# Fitting a nanobody to the ribonuclease VapC

This site on the bacterial ribonuclease VapC mixes nonpolar side chains with acidic and basic ones. A binder must cover greasy surface without cutting charges off from water or a partner. All structures and binding effects here are computed rather than measured, and may be mistaken.

Target: MSAKLVFVDTSAWIEYLNKTSHPAVKEVEESLMLNTAVTCKIVLAELLQGAKSEKEVELIKDLPSVVKVLEESPVVWQDAGLLANRLRKHGKTISLIDCYLAVLAKENKAAILTLDKHFEVIGNYI

Starting nanobody: QVQLQESGGGLVAAGGSLRLSCAASGNVDSIRRYGWYRQAPGKERELVASIASAGRTNYADSVKGRFTISRDNAKNTVYLAMASLKPEDTAVYYCAATAIIFLDFDEPPENIFDYWGQGTQVTVSS

Here is the predicted structure of the unmutated complex.
Amino acid sequence: MSAKLVFVDTSAWIEYLNKTSHPAVKEVEESLMLNTAVTCKIVLAELLQGAKSEKEVELIKDLPSVVKVLEESPVVWQDAGLLANRLRKHGKTISLIDCYLAVLAKENKAAILTLDKHFEVIGNYI
Amino acid sequence: QVQLQESGGGLVAAGGSLRLSCAASGNVDSIRRYGWYRQAPGKERELVASIASAGRTNYADSVKGRFTISRDNAKNTVYLAMASLKPEDTAVYYCAATAIIFLDFDEPPENIFDYWGQGTQVTVSS
Repeated sequence: MSAKLVFVDTSAWIEYLNKTSHPAVKEVEESLMLNTAVTCKIVLAELLQGAKSEKEVELIKDLPSVVKVLEESPVVWQDAGLLANRLRKHGKTISLIDCYLAVLAKENKAAILTLDKHFEVIGNYI
Repeated sequence: QVQLQESGGGLVAAGGSLRLSCAASGNVDSIRRYGWYRQAPGKERELVASIASAGRTNYADSVKGRFTISRDNAKNTVYLAMASLKPEDTAVYYCAATAIIFLDFDEPPENIFDYWGQGTQVTVSS
């Protein structure tokens, strides 16, 4: 009886933490309620990089208590590099980090929840 | 806000064809995915097909090979072409849309749609 894991990326976390009117906020809330929300260390680092107060830092540091921080397999960075290379050869300039997030989510059977349009492009090549 | 209006429903004989249309208005540039859902009397609403802005499609097993979802970005309209219709396809068909990018590598999109049309009745007679 397992629900689909939901990888919440930096952009979706920002909407949630700021309590905006974006529909992604409801989906983040639902994934937290269902205990299906996952993320990774790079996303947490990006959130900390952008934090504006010590209260925000404390909130972000506490996220791992309610969100699973995914572990990477030994090949995830190699596969991310190969994906980025394939995208470039088809004329798509996509950051290595976005490719890494896509590969990590896929190997963990998680869907990606994001506002970043690059993931729509990645979906066609992964 | 996004508004969706379905059209093209009606009565059709078994084995026949029908083409549903869904016109989107309002903040249509925010839409990342459209879906068609249906609800038969006494049954729960179910996904029939979806299409992302990048063109990736998904279909329910019950309609695969018979139904085709397509999109005309210039007209902000999504279509459901239904062929080889069966009495069990009888339902109210709803157009849905979302501004969320939810990339699922293994399964059809979950119900993440925030905008819904009023529905159009499709009745397939024997």

Numbering runs sequentially along each chain, not by an antibody scheme. Every change is made in the binder and compared with the working design, the best so far. The starting nanobody has no reliable modelled pose.

## Step 1

Is the I100V, I101V variant predicted to bind more strongly or more weakly?

Result: More strongly, and it becomes the working design. A pose emerges, with CDR3's V100 against target P23, A24 and L113. Binder V101 touches target E120 and forms a backbone hydrogen bond with target strand residue T114. Shorter side chains may let the backbones meet, though neither change is isolated.

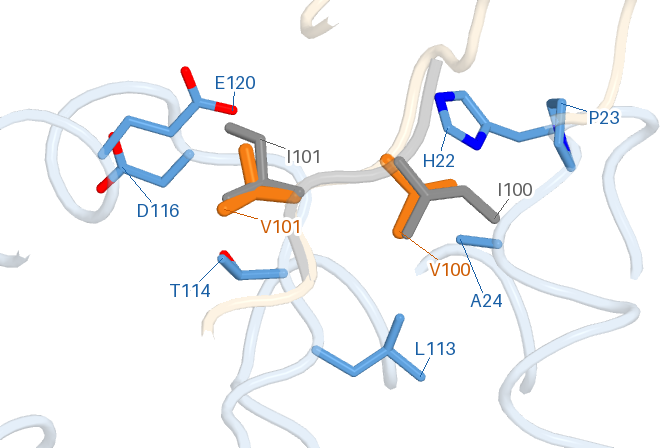
I100V and I101V near target P23, L113 and T114, with old side chains gray, new ones orange and target residues blue. The close-ups each come from a single predicted structure, whose polar contacts are dashed; some don't hold up in repeat predictions, and the text doesn't count them.

## Step 2

What would you expect from V100A with Y115H?

Result: Expect much weaker binding. No dependable pose remains. Alanine offers less surface to target P23, A24 and L113, while histidine replaces a CDR3 tyrosine resting on target P23. Either could be responsible.

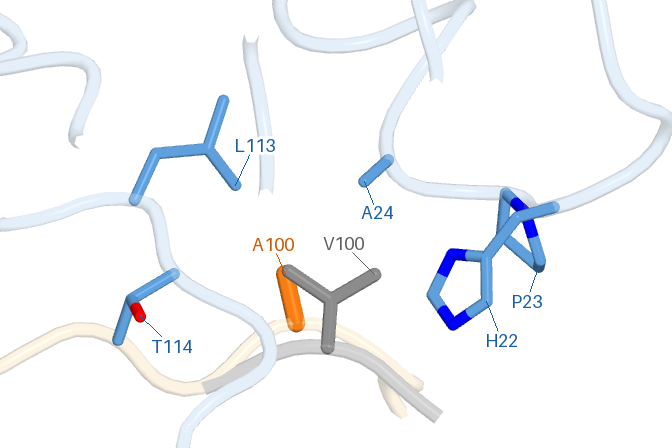
V100A beside target P23, A24 and L113.

## Step 3

Do A54G and F102Y improve predicted binding?

Result: No, they are roughly neutral and are not kept. Glycine in CDR2 loses alanine's contact with target E120. Tyrosine keeps target A111 but leaves V6 and L113, suggesting that these nonpolar contacts are dispensable here.

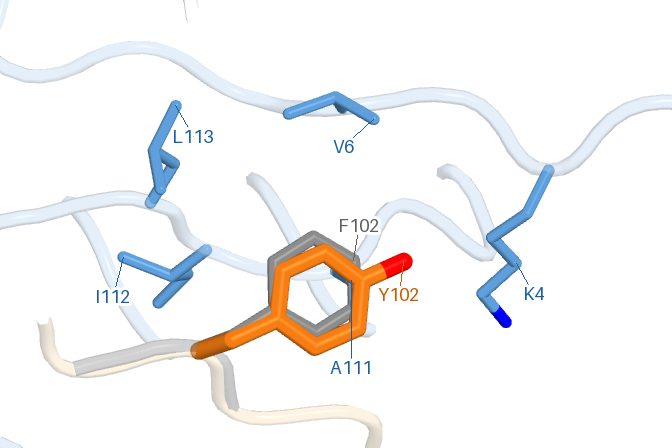
F102Y near target V6, A111 and L113.

## Step 4

Would you label F102R a predicted gain, loss or neutral change?

Result: Gain, and it is kept. Binder residue 102 trades packing on target V6, A111 and L113 for a salt bridge with helix residue E27. Arginine's long reach and positive charge plausibly suit a nonpolar patch bordered by an acid.

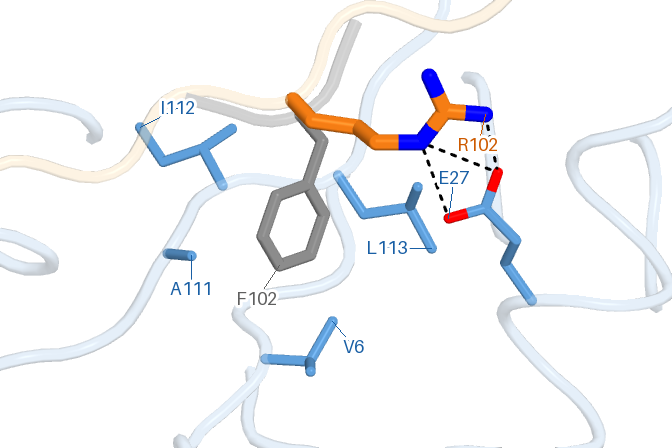
F102R with target V6, E27 and A111.

## Step 5

If the binder carried V101W, D114A and Y115F, would modelled binding strengthen?

Result: No, it would weaken sharply, leaving no credible pose. Binder D114 and Y115 both touched target P23, and removing D114's charge near target E27 might seem helpful. Tryptophan may overcrowd the backbone pairing with target T114, but the effects are inseparable.

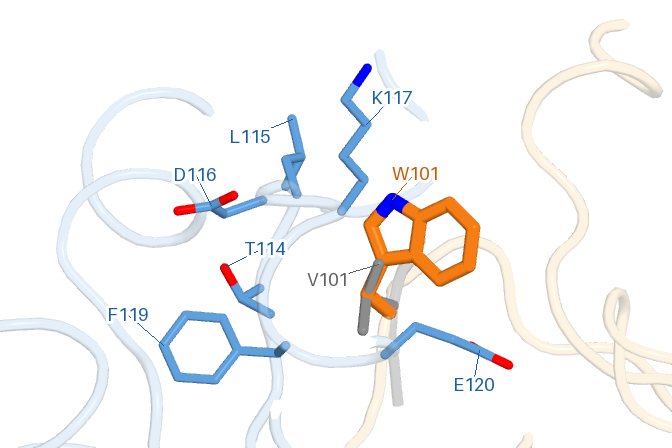
V101W near target T114, F119 and E120.

## Step 6

Is the T98S, F113Y variant a stronger or weaker predicted binder?

Result: Stronger, so both changes carry forward. Neither CDR3 position had steady target contact, and now only binder S98 grazes target E27. The benefit may be indirect: CDR1's R32 trades a hydrogen bond to target L115's backbone for a salt bridge with E120, despite approaching positive K117.

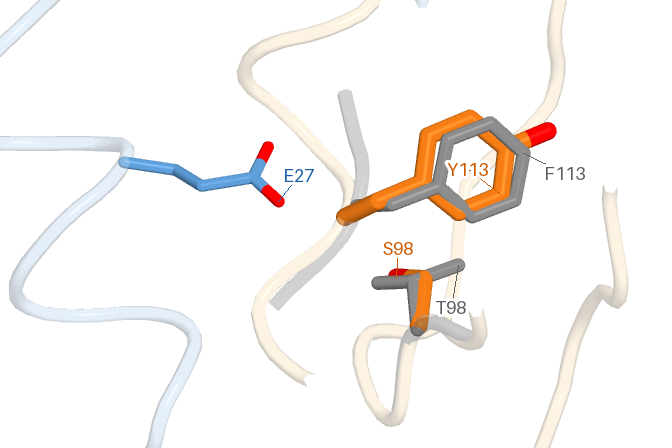
T98S and F113Y near target E27, with the old binder overlaid on the new pose.

## Step 7

What would you expect from A54V, R56F and P109G?

Result: Expect far weaker binding. In CDR2, V54 and F56 lean on target E120 and N124, which their predecessors only brushed. Binder G109 leaves target K4, and binder D106 loses its salt bridge there. Nonpolar bulk against polar groups, or a looser CDR3, could explain the decline.

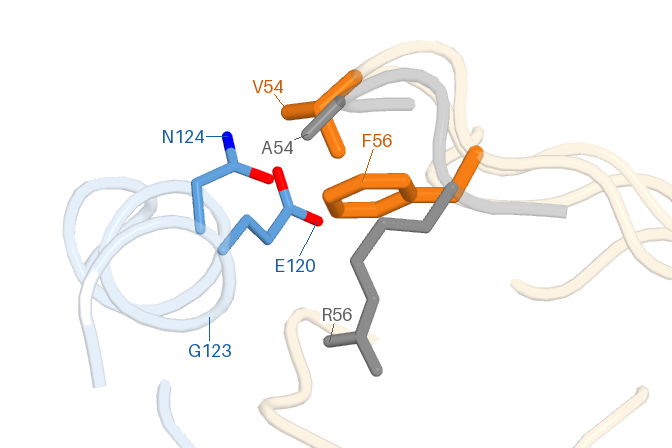
A54V and R56F near target E120, G123 and N124.

## Step 8

Do E107D, E110G and N111G improve predicted binding?

Result: Yes, and all join the working design. Binder D107 now grazes target K4, G110 remains without steady contact, and G111 skims target E27 instead of E30. Elsewhere, binder R33 gains a salt bridge with target E27, V100 regains target L113, and R102 sits near target K4. The glycines may let CDR3 settle differently.

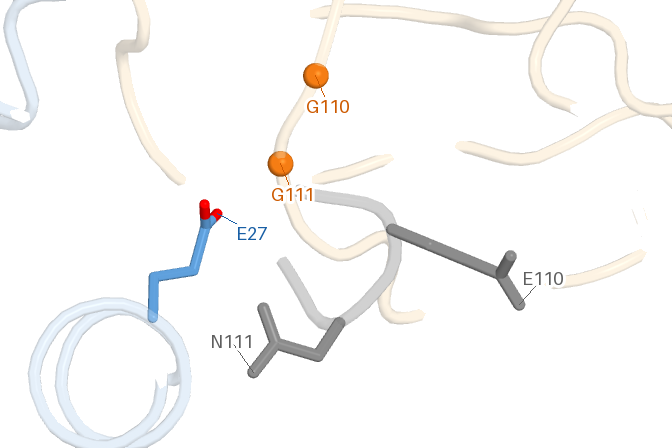
E110G and N111G near target E27, with the old binder overlaid on the new pose.

## Step 9

Would you label V100T a modelled gain, loss or neutral change?

Result: Neutral, so valine stays. The similarly shaped threonine keeps target A24 and L113, loses P23, and hydrogen-bonds to A24's backbone. That bond may offset the cost of burying a hydroxyl.

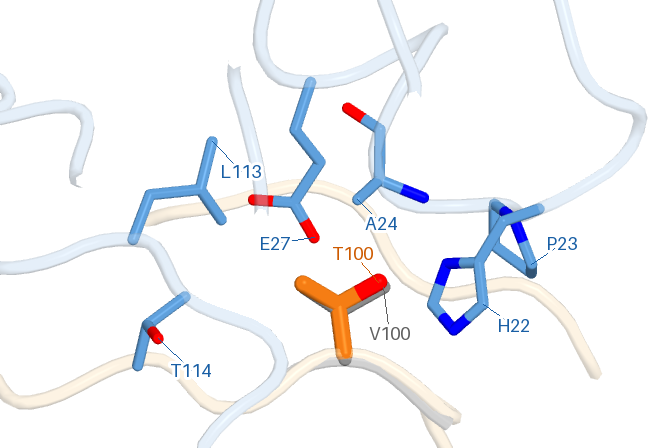
V100T beside target P23, A24 and L113.

## Step 10

If the binder carried R102G, would predicted binding strengthen?

Result: No, it would weaken greatly, and the pose becomes unreliable. Arginine here lies on target A111, near like-charged K4, without its earlier salt bridge. Glycine removes that packing and probably makes the pairing stretch of CDR3 too flexible.

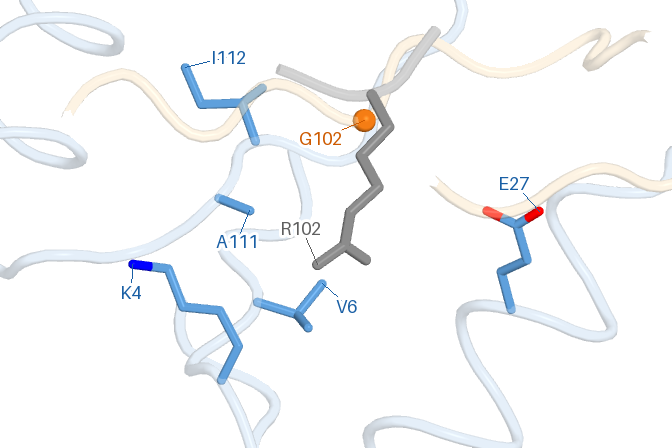
R102G near target K4, E27 and A111.

## Step 11

Is the R33T, V100E variant a stronger or weaker predicted binder?

Result: Much weaker, with no convincing pose. Threonine removes CDR1's salt bridge to target E27, while glutamate brings charge to the nonpolar patch of target P23, A24 and L113. Both are plausible costs.

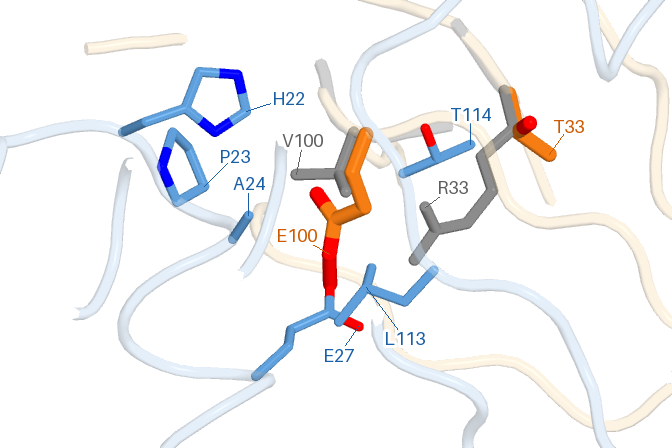
R33T and V100E near target A24, E27 and L113.

## Step 12

What would you expect from R56I?

Result: Expect substantially weaker binding. Binder R56 hydrogen-bonds to target G123's backbone, whereas isoleucine merely rests on N124. Binder R32 and R33 also lose their salt bridges, suggesting that this CDR2 arginine helps position the whole nanobody.

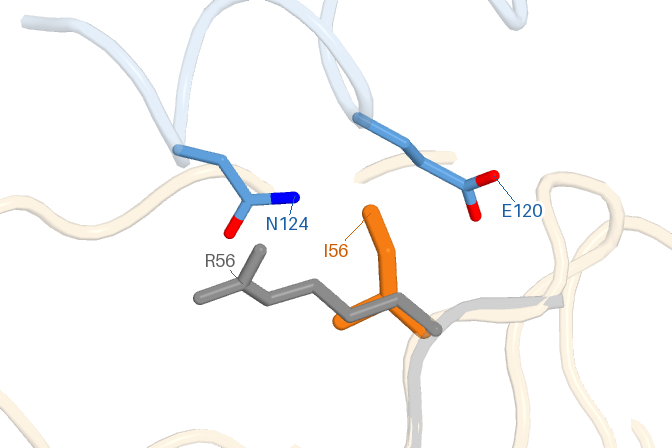
R56I near target E120 and N124, with the old binder overlaid on the new pose.

## Step 13

Do S53R, D107E and I112P improve predicted binding?

Result: No, they make it worse. Binder residue 53 still only grazes target E120, and 107 leaves target K4. Binder I112 lay along target K26, E27 and E30, hydrogen-bonding to E27 through its backbone. Proline, lacking an amide hydrogen, loses that bond and the K26 contact, a likely contributor.

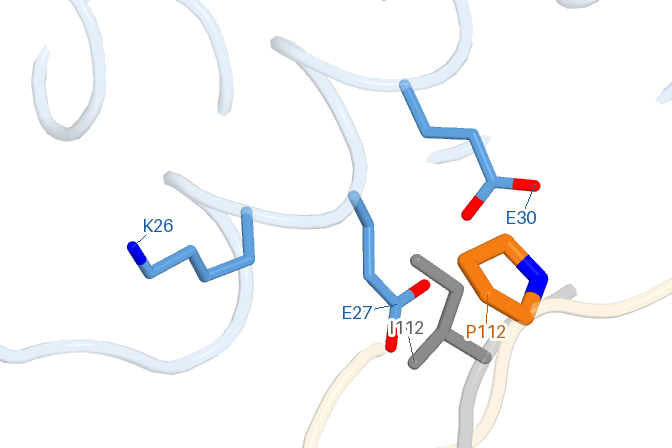
I112P against target K26, E27 and E30.

## Step 14

Would you label V101I with R102L a predicted gain, loss or neutral pair?

Result: A large loss. Binder I101 keeps its backbone bond to target T114 and adds K117, while L102 reaches target L113 as well as A111. However, both CDR1 salt bridges disappear, so the extra packing may come at the expense of charge pairing.

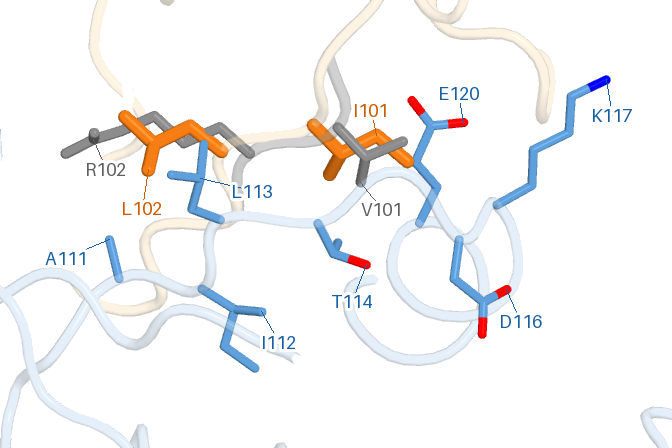
V101I and R102L near target A111, L113, T114 and K117.

## Step 15

If the binder carried R32E, R33Q and F105M, would modelled binding strengthen?

Result: No, it would fall steeply, with no trustworthy pose. CDR1 loses the positive charges paired with target E120 and E27. Methionine also replaces the CDR3 ring nestled among target A102, A105, K106, I112 and I126. The separate costs are unknown.

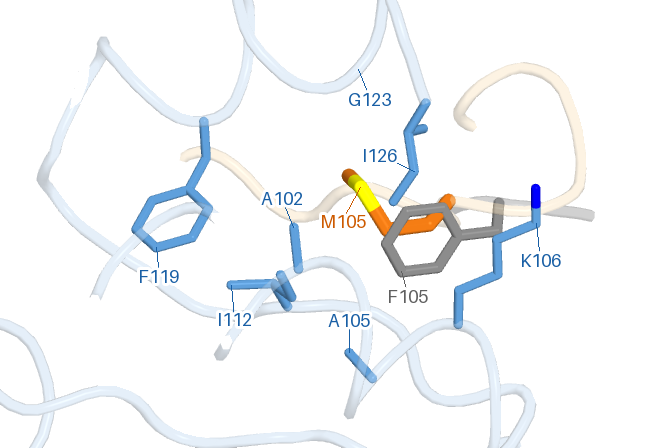
F105M among target A102, A105, K106, I112 and I126.

## Step 16

Is the A99T, V101T, R102Y variant a stronger or weaker predicted binder?

Result: Far weaker. Binder residue 99 still brushes target H22 and P23, T101 adds a hydrogen bond to target E120, and Y102 retains target A111. These contacts explain little. Perhaps more telling, binder R33 switches from target E27 to E120, while R32 loses its bridge.

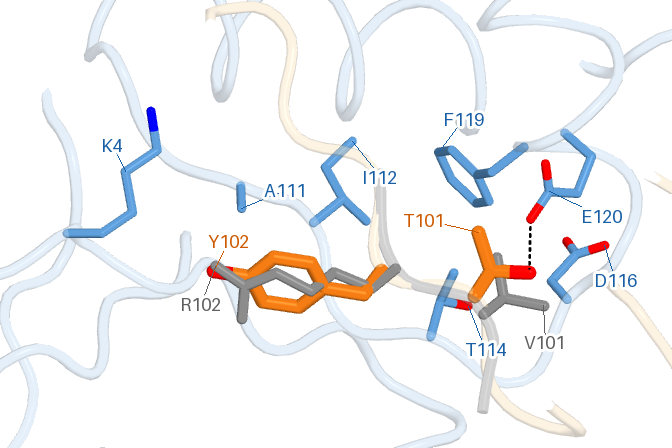
V101T and R102Y near target A111, T114 and E120.

## Step 17

What would you expect from V101F with L103F?

Result: Expect much weaker binding. No reliable pose survives. Binder V101 and L103 pair backbone to backbone with target T114 and I112, and aromatic rings may hold the chains too far apart.

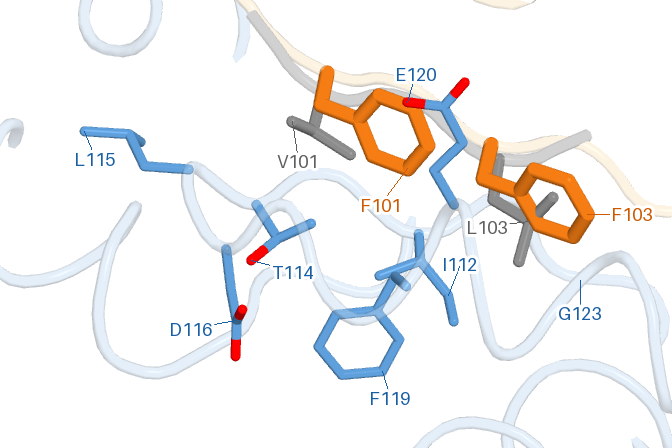
V101F and L103F beside target I112, T114 and F119.

## Step 18

Do L103V and D106W improve predicted binding?

Result: No, they make it far worse. Binder V103 stays paired with target I112 but touches F119 instead of G123. Binder W106 spreads over target K4, K109, A110 and A111, losing aspartate's backbone bond to K4. Removing an acid beside lysines may hurt, even though binder R102 regains its bridge to target E27.

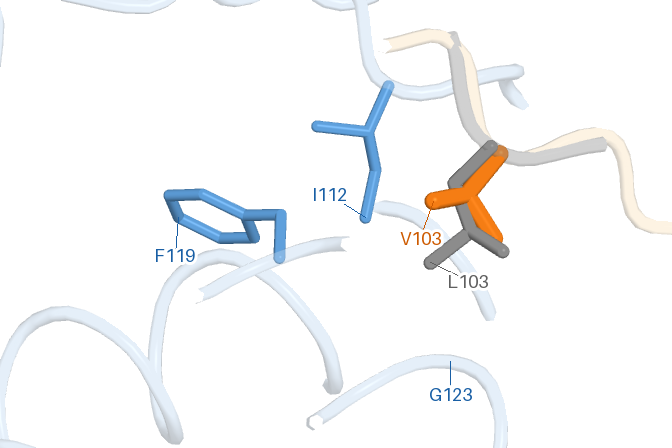
L103V near target I112, F119 and G123.

## What this target wants

The best design comes from step 8 and is predicted to bind far better than the start. It carries T98S, I100V, I101V, F102R, E107D, E110G, N111G and F113Y.

Final nanobody: QVQLQESGGGLVAAGGSLRLSCAASGNVDSIRRYGWYRQAPGKERELVASIASAGRTNYADSVKGRFTISRDNAKNTVYLAMASLKPEDTAVYYCAASAVVRLDFDDPPGGIYDYWGQGTQVTVSS

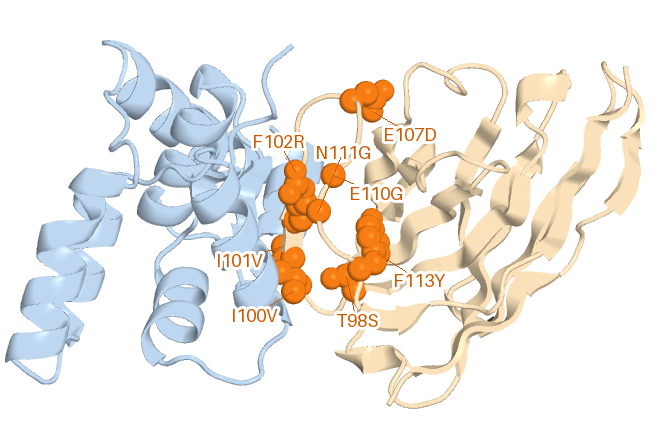
The final complex, with the target pale blue, the binder pale orange and side chains differing from the start as orange spheres.

The predictions favor a CDR3 whose backbone pairs with target T114 and I112, using valine at binder 101 and leucine at 103. Binder 100 suits valine or threonine against target A24 and L113, and arginine fares best at 102. The model also seats binder F105 in a largely nonpolar pocket and binder I112 along the helix bearing target E27, though neither is tested alone.

Around this core, the predictions favor complementary polar groups: binder R32 with target E120, R33 with target E27, R56 with target G123's backbone, and D104 with target K4. They argue most directly against glycine at binder 102 and isoleucine at 56. Combined changes also caution against aromatic bulk at binder 101, 103 or 106, alanine or glutamate at 100, proline at 112, and removing CDR1's positive charges.